# Fitting a minibinder to a phage tail protein

The target is a phage tail protein from Bacillales, or possibly one domain of it. Its binding site spans several strands, nearby loops and a short helix, mixing aromatic side chains with charged ones.

Target sequence: MHETLLIKHAVGGRTFVDSDHQQVTYQAEPAEGNRWSFEVQNPPEKELEELLKWRSELNVFLFRHYGEEQPTVKIWFYVQDDTVKYDKAKHTLTFAARSSIEYVPQQFGYKL

Starting minibinder, 76 residues: SLRRDIEEFARILSSGSASESELRRRLKRILRKYGYRVNADPLFELAMEIVEEYRKNGKDAAPTVAEAMLDVLEAQ

The two are predicted to dock like this:
């Protein structure tokens, strides 16, 4: 299983964080009631100002890739914008999601 | 285009201005128009689940709903 963190601006689709194409690491921890906490190390500095400016309009996803034998599972997160913080000394972005929705795009097709 | 039709659907869904039955019929029409072999009901339920999360906070769900729906359709 390979996991991708994607943080985008919901309006217009600008990508702020993409763990497949950037030198970022992260931890995503599930909690009670579909809530989650996130820590992102070394987010791209060029994107931080805009990410924080638009913190109320973030789309956050985890994509879980299982190779060719299983379809990709995607998890959408509703971010609590008042939890989005950046610690400059640690180079760490943190936030919480109040809920998540898991879906599997390939399961929506008709199959017998 | 598919993107424009899905974006318009998402705006109408998010606004609450149309009945659920009208929205389900509209979604089925869009899927037929572009030849998608996708069960409309689970796709509608995903879209509504996102809208309900946004409504708890008074925010516009339409761009997020549209992106999720297009993501599903592109995987077919």
């Amino acid at each position: 299983m390979h996991e991708t963190l994607l943080i985008k601006h919901a309006v217009g689709g600008r990508t702020f964080v993409d763990s497949d194409h950037q030198q970022v690491t992260y931890q995503a921890e599930p909690a009670e009631g579909n809530r989650w906490s996130f820590e992102v190390q070394n987010p791209p500095e060029k994107e931080l100002e805009e990410l924080l400016k638009w913190r109320s309009e973030l789309n956050v996803f985890l994509f879980r890739h299982y190779g060719e034998e299983q379809p990709t599972v995607k998890i959408w997160f509703y971010v609590q914008d008042d939890t989005v913080k950046y610690d400059k000394a640690k180079h760490t972005l943190t936030f919480a999601a109040r809920s998540s929705i898991e879906y599997v795009p390939q399961q929506f097709g008709y199959k017998l | 285009s598919l993107r424009r039709d899905i974006e318009e659907f998402a705006r109408i869904l998010s606004s609450g201005s149309a009945s659920e039955s009208e929205l389900r019929r509209r979604l089925k029409r869009i899927l037929r128009k572009y030849g998608y072999r996708v069960n409309a009901d689970p796709l509608f339920e995903l879209a509504m689940e996102i809208v309900e999360e946004y409504r708890k906070n008074g925010k516009d769900a339409a761009p997020t709903v549209a992106e999720a729906m297009l993501d599903v359709l592109e995987a077919q």

The binder meets this site mainly through helices 3 and 4 and the adjoining loops. All structures and binding changes here come from computational predictions, not measurements. Each design is made from, and compared with, the template, the highest-ranking sequence up to that point. Replacements carry forward only when a design ranks better.

## The loop before helix 3 and the helical face

Binder Asn39 forms a backbone hydrogen bond with target Phe108 and rests against Tyr110. What does p.Asn39Leu do?

Prediction: The design ranks worse. Its placement on the target is uncertain, so contacts cannot explain the result. Leucine can still make backbone bonds, but this loop may depend on asparagine's small polar side chain.

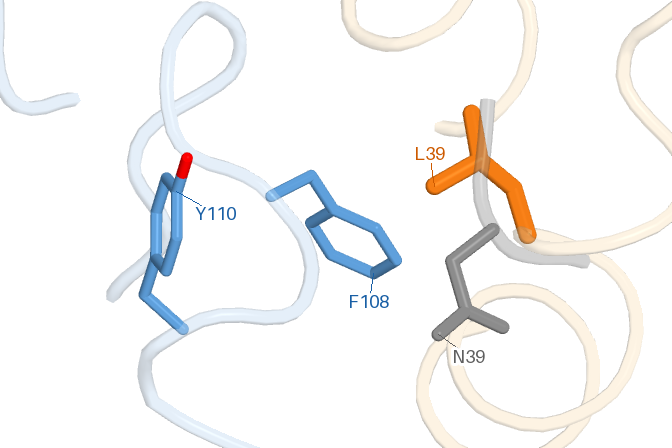
Binder p.Asn39Leu near target Phe108 and Tyr110, with the old side chain gray, the new one orange and target residues blue. In every panel, a dashed line is a polar contact in that particular model; some don't hold up in repeat predictions, and the text doesn't count them.

Binder Ile50 touches target Trp76 and Ile101, while binder Val72 sits against target Tyr103, Pro105 and Phe108. How do p.Ile50Tyr and p.Val72Tyr fare together?

Prediction: This is a far poorer predicted binder, with no reliably modelled arrangement. The larger rings may crowd the interface, though either replacement could be responsible.

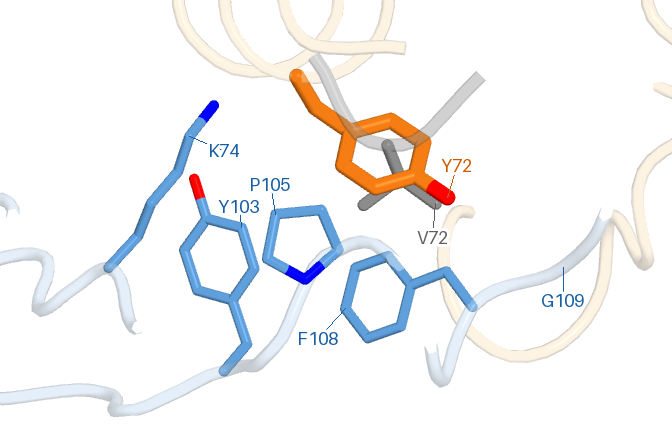
Binder p.Val72Tyr with target Lys74, Tyr103, Pro105 and Phe108.

Binder Asn57, in helix 3, lies against target Tyr78 and hydrogen-bonds to Arg98. What follows from p.Asn57Asp?

Prediction: The design ranks better and becomes the template. Aspartate keeps the Tyr78 contact, adds a hydrogen bond to it and forms a salt bridge with Arg98. Binder Glu53 also gains a backbone hydrogen bond with that arginine. Adding a complementary charge with little change in shape probably explains the gain.

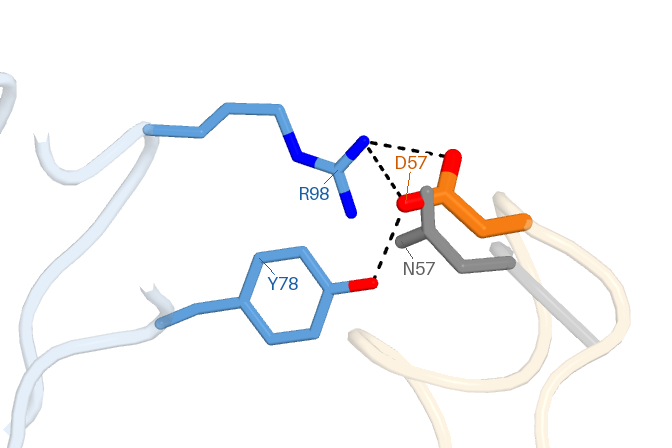
Binder p.Asn57Asp beside target Tyr78 and Arg98.

Binder Glu49, in the same helix, contacts target Ile101. Does p.Glu49Met change the ranking?

Prediction: It stays about the same. Methionine touches the same isoleucine, suggesting that a more hydrophobic side chain has little to add here.

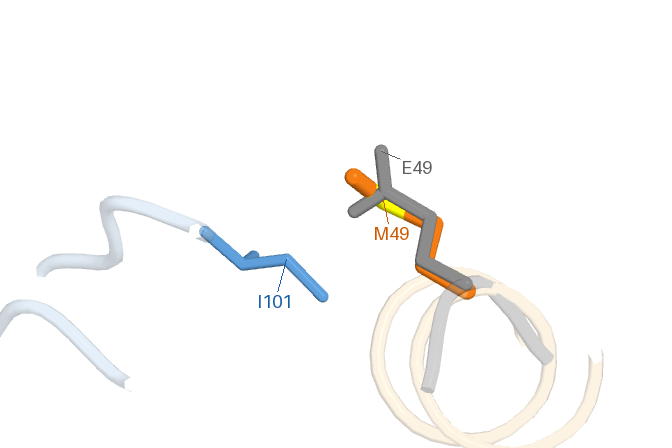
Binder p.Glu49Met beside target Ile101.

In the current template, binder Ile50 leans on target Trp76. How does helix 3 respond to p.Ile50Pro?

Prediction: The replacement is computed to be roughly neutral. Proline contacts target Trp76 and Ile101, while binder Leu43 loses contact with target Phe108. Proline usually strains a helix, and the contacts do not explain why it is tolerated.

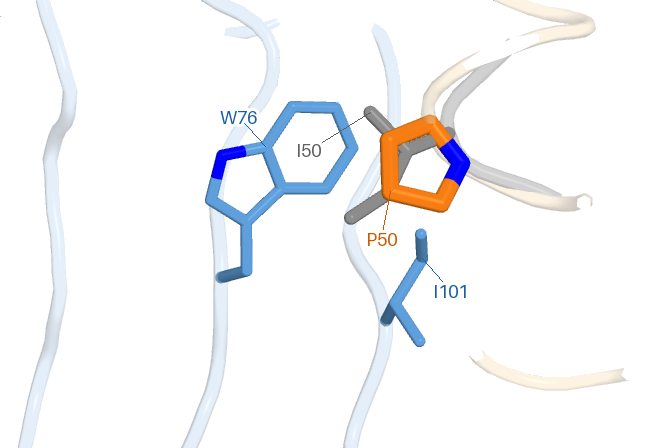
Binder p.Ile50Pro with target Trp76 and Ile101.

Binder Leu46, also in helix 3, nestles against target Tyr103 and Phe108. What is the effect of p.Leu46Tyr?

Prediction: It is computed to be unfavorable. Yet tyrosine keeps both partners, reaches target Trp76 and Ile101, and hydrogen-bonds to Tyr103. The contacts alone do not explain the decline; fitting a bulky ring with a polar tip may cost more than they return.

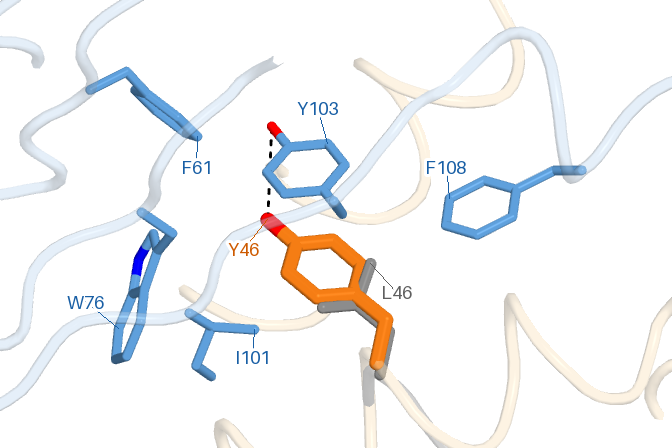
Binder p.Leu46Tyr among target Phe61, Trp76, Ile101, Tyr103 and Phe108.

Farther along helix 3, binder Tyr54 meets target Trp76 and Tyr78. Where does p.Tyr54Gly rank?

Prediction: It ranks worse. Glycine only grazes Tyr78, binder Arg37 loses contact with target Leu112, and binder Lys56 comes close to the similarly charged target Arg98. Lost aromatic packing is the likely cause, perhaps compounded by a more flexible helix.

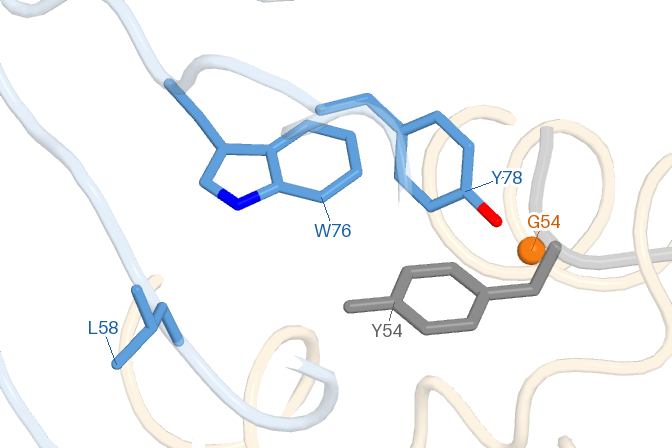
Binder p.Tyr54Gly with target Leu58, Trp76 and Tyr78.

## The flanking loops and neighboring helices

Binder Lys59, in the loop between helices 3 and 4, forms a salt bridge with target Asp81. What happens with p.Lys59Arg?

Prediction: Computed binding is essentially unchanged. Arginine trades the salt bridge for a hydrogen bond to the backbone of target Ser56, and binder Ala75 loses contact with target Pro105. The bridge appears replaceable, at least when the positive charge stays.

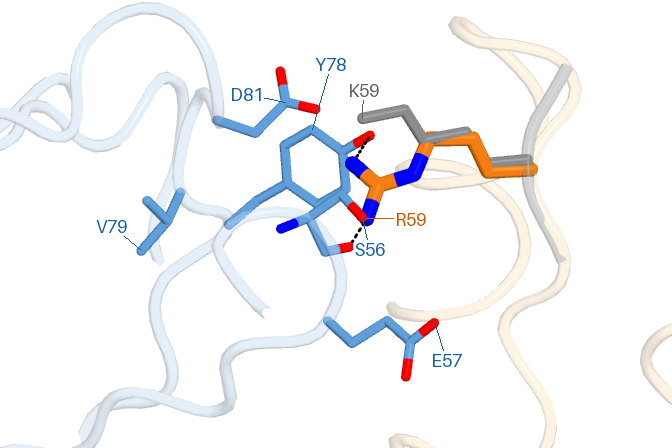
Binder p.Lys59Arg near target Ser56, Tyr78 and Asp81.

The binder's terminal Gln76 hydrogen-bonds to the backbone of target Pro105. How does p.Gln76Leu compare?

Prediction: The design ranks about level with the template. Leucine gives up that bond and touches target Gly109, as does binder Val38. Binder Ala75 gains a backbone hydrogen bond with target Gln106, while binder Asn39 loses contact with target Tyr110. These shifts may cancel out.

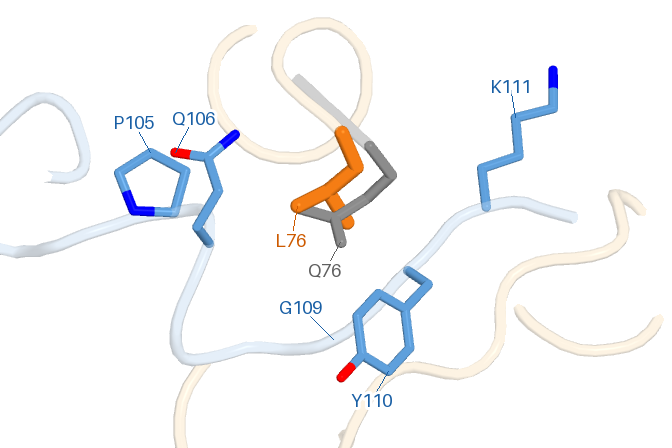
Binder p.Gln76Leu near target Pro105, Gln106, Gly109 and Tyr110.

Binder Asn39 engages target Phe108 and Tyr110, and binder Lys59 pairs with target Asp81. What comes of combining p.Asn39Glu and p.Lys59Leu?

Prediction: The pair is computed to be strongly unfavorable. Glutamate only skims target Phe108, without the backbone bond or Tyr110 contact. Leucine has no salt bridge and just brushes target Tyr78, and binder Ala75 parts from target Pro105. Loosening both loops probably matters, but their shares cannot be separated.

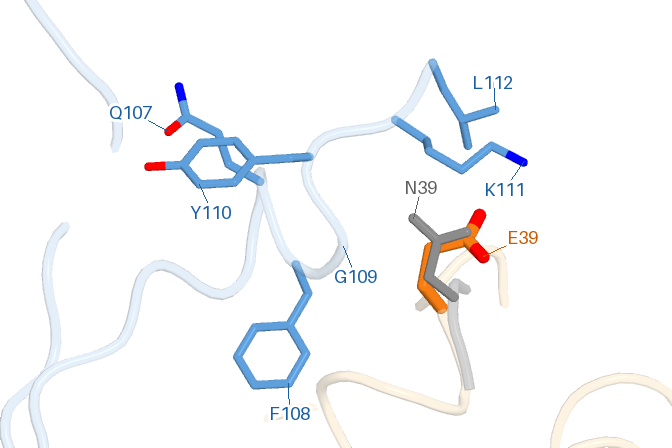
Binder p.Asn39Glu alongside target residues Gln107 through Leu112.

Back in helix 3, binder Ile50 rests on target Trp76. What does p.Ile50Val do?

Prediction: This is a comparable predicted binder. Valine still reaches Trp76, although binder Ala75 loses contact with target Pro105. As with proline, a smaller nonpolar side chain seems sufficient.

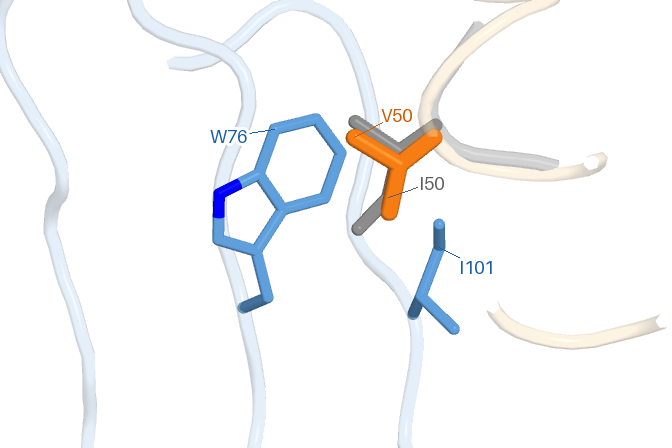
Binder p.Ile50Val with target Trp76 and Ile101.

In helix 4, binder Glu67 lightly contacts target Lys8, Ala10 and Asn59, while binder Val72 meets target Tyr103, Pro105 and Phe108. How do p.Glu67Leu and p.Val72Leu fare?

Prediction: Together they rank worse. Binder Leu67 lies against target Ala10, Gly13 and Asn59, and binder Leu72 keeps valine's partners. However, binder Asn39, Asp71 and Ala75 lose their packing against target Tyr110, Lys74 and Pro105, respectively. Either leucine might be nudging the binder out of position.

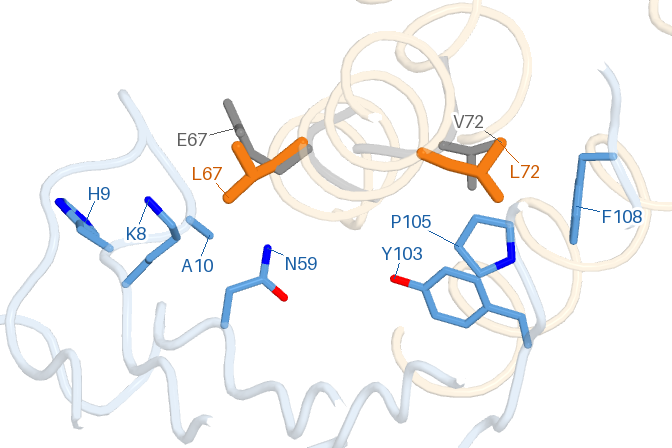
Binder p.Glu67Leu and p.Val72Leu with target Ala10, Asn59, Tyr103, Pro105 and Phe108.

Binder Ser17, in a loop, and Tyr34, in helix 2, have no consistent target partners. What results from p.Ser17Thr with p.Tyr34His?

Prediction: The ranking hardly moves. Threonine stays clear of the target, histidine makes marginal contact with target Lys111, and binder Leu46 loses contact with target Phe108. Both replacements are probably too peripheral to matter much.

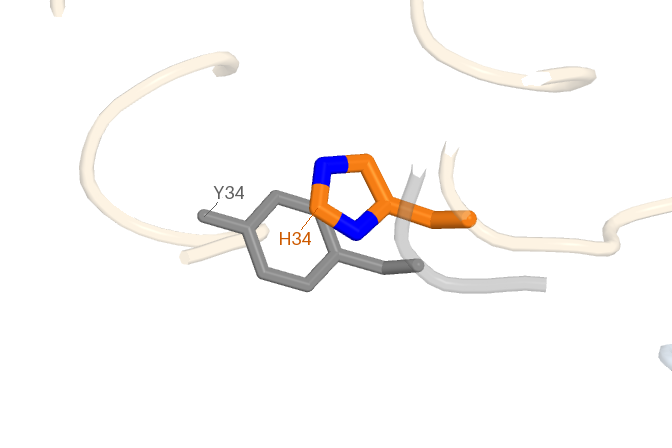
Binder p.Tyr34His, with no target residue near enough to be drawn.

## Helices 3 and 4 against the target's strands

In helix 3, binder Glu45 has no lasting target contact, whereas binder Asp57 bonds with target Tyr78 and Arg98. What do p.Glu45Ala and p.Asp57Gly do together?

Prediction: They give a poorer predicted binder. Glycine loses the hydrogen bond and salt bridge, and binder Glu53 parts from target Tyr78. New contacts appear between binder Ile50 and target Ile101, and between binder Lys59 and target Tyr78 and Val79. Losing aspartate is the likelier cause, though it is not tested alone.

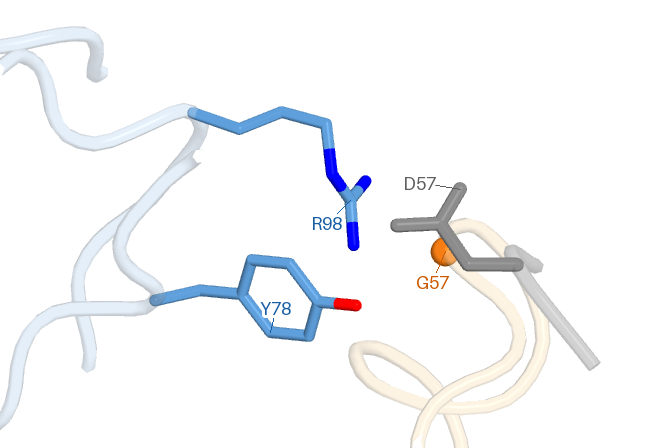
Binder p.Asp57Gly beside target Tyr78 and Arg98.

Binder Glu67 brushes target Lys8, Ala10 and Asn59, and binder Gln76 bonds to the backbone of target Pro105. Where does p.Glu67Ala with p.Gln76Asn rank?

Prediction: The pair is computed to be favorable, and both join Asp57 in the template. Alanine has no regular target partner, asparagine keeps the Pro105 bond, and binder Asn39 gains a further hydrogen bond to the backbone of target Phe108. The shorter side chains may let the binder settle more comfortably, but neither can be credited separately.

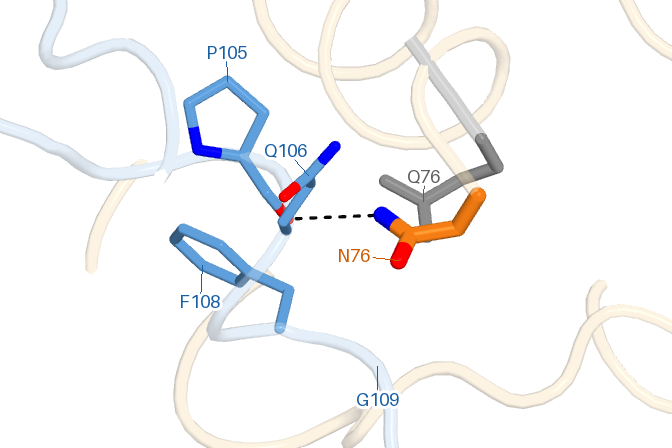
Binder p.Gln76Asn near target Pro105, Gln106, Phe108 and Gly109.

Binder Glu53 touches target Trp76 and Tyr78, hydrogen-bonds to Ser99, and holds Arg98 through a salt bridge and a backbone hydrogen bond. Binder Asp57 also engages target Tyr78 and Arg98. What follows from p.Glu53Leu and p.Asp57Met?

Prediction: The design ranks far worse. Leucine contacts target Trp76, Tyr78 and Ser99, and methionine contacts Tyr78 and Arg98, but the polar bonds vanish. Binder Ile50, Lys56 and Thr64 also lose their packing against target Trp76, Arg98 and Asn59, respectively. Hydrophobic contact apparently cannot stand in for this acidic pair.

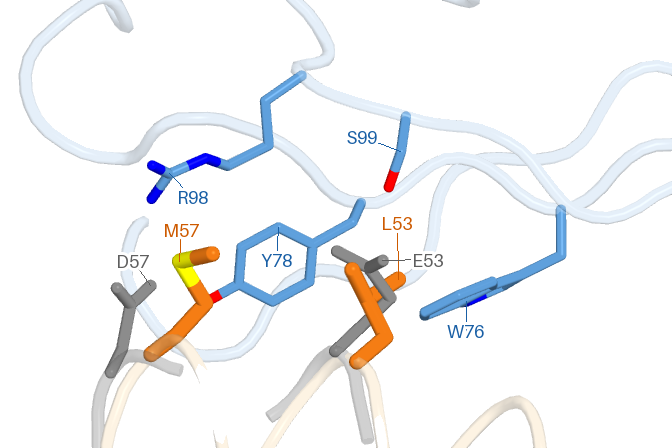
Binder p.Glu53Leu and p.Asp57Met with target Trp76, Tyr78, Arg98 and Ser99.

Binder Ala68, in helix 4, makes no consistent contact with the target. What is the effect of p.Ala68Ile?

Prediction: This is a far better predicted binder, and it becomes the template. Isoleucine reaches target Phe61, Trp76 and Tyr103. Its branched hydrocarbon side chain likely fills a space among these rings that alanine leaves empty.

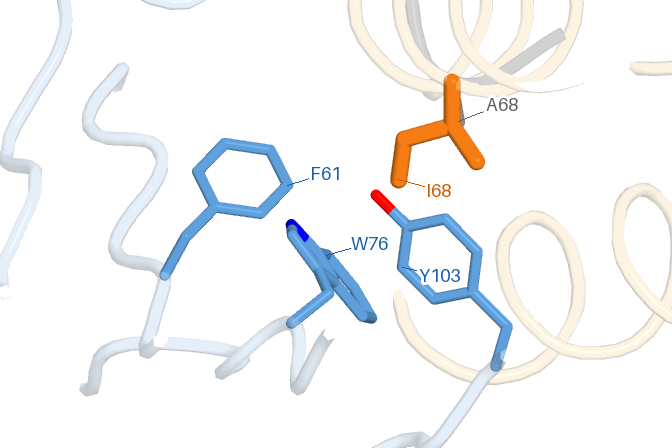
Binder p.Ala68Ile among target Phe61, Trp76 and Tyr103.

In this template, binder Glu49 only skims target Ile101. How does p.Glu49Asp compare?

Prediction: It ranks about the same and is not retained. Aspartate makes similarly faint contact. Together with the methionine result, this suggests that position 49 contributes little.

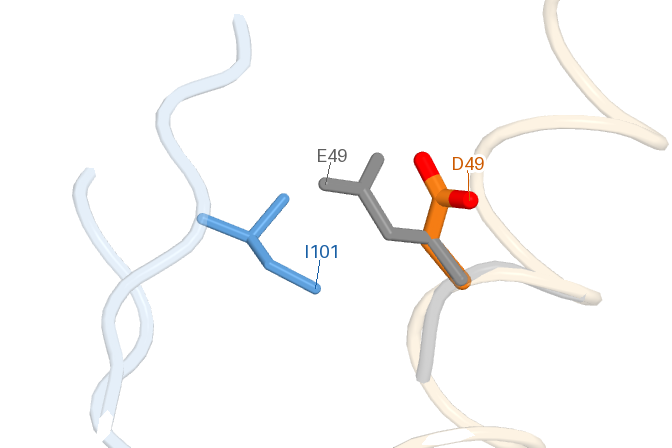
Binder p.Glu49Asp beside target Ile101.

## The whole interface

The best design overall carries p.Asn57Asp, p.Glu67Ala, p.Ala68Ile and p.Gln76Asn. It ranks far better than the start, and its interface is predicted with confidence.

Final sequence: SLRRDIEEFARILSSGSASESELRRRLKRILRKYGYRVNADPLFELAMEIVEEYRKDGKDAAPTVAAIMLDVLEAN

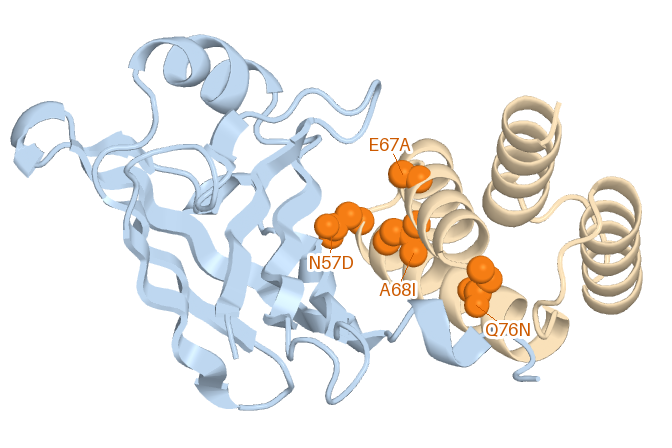
The final complex, with the target pale blue, the binder pale orange and side chains that differ from the start as orange spheres.

The predictions favor a binder that fits nonpolar side chains closely to the target's aromatic surface. Binder Ile68, facing target Phe61, Trp76 and Tyr103, gives the largest computed gain. Around it, they favor leucine at binder position 46, a compact nonpolar residue at 50, tyrosine at 54 and valine at 72.

Beside this core, the favored binder offers acidic side chains at 53 and 57 to target Arg98. It keeps Asn39 in the loop that pairs with the backbone of target Phe108 and Tyr110, and combines alanine at 67 with asparagine at 76. Binder Thr64 and Asp71 bond with target Asn59 and Lys74, respectively, though neither is varied. Binder position 49 is permissive, and 59 accepts lysine or arginine.

The predictions argue against tyrosine at binder position 46, glycine at 54, leucine at 39 and a hydrophobic substitute for the acidic pair. Tyrosine at 50, larger residues at 72, glycine at 57 and glutamate at 39 also look risky, although that evidence comes only from paired replacements.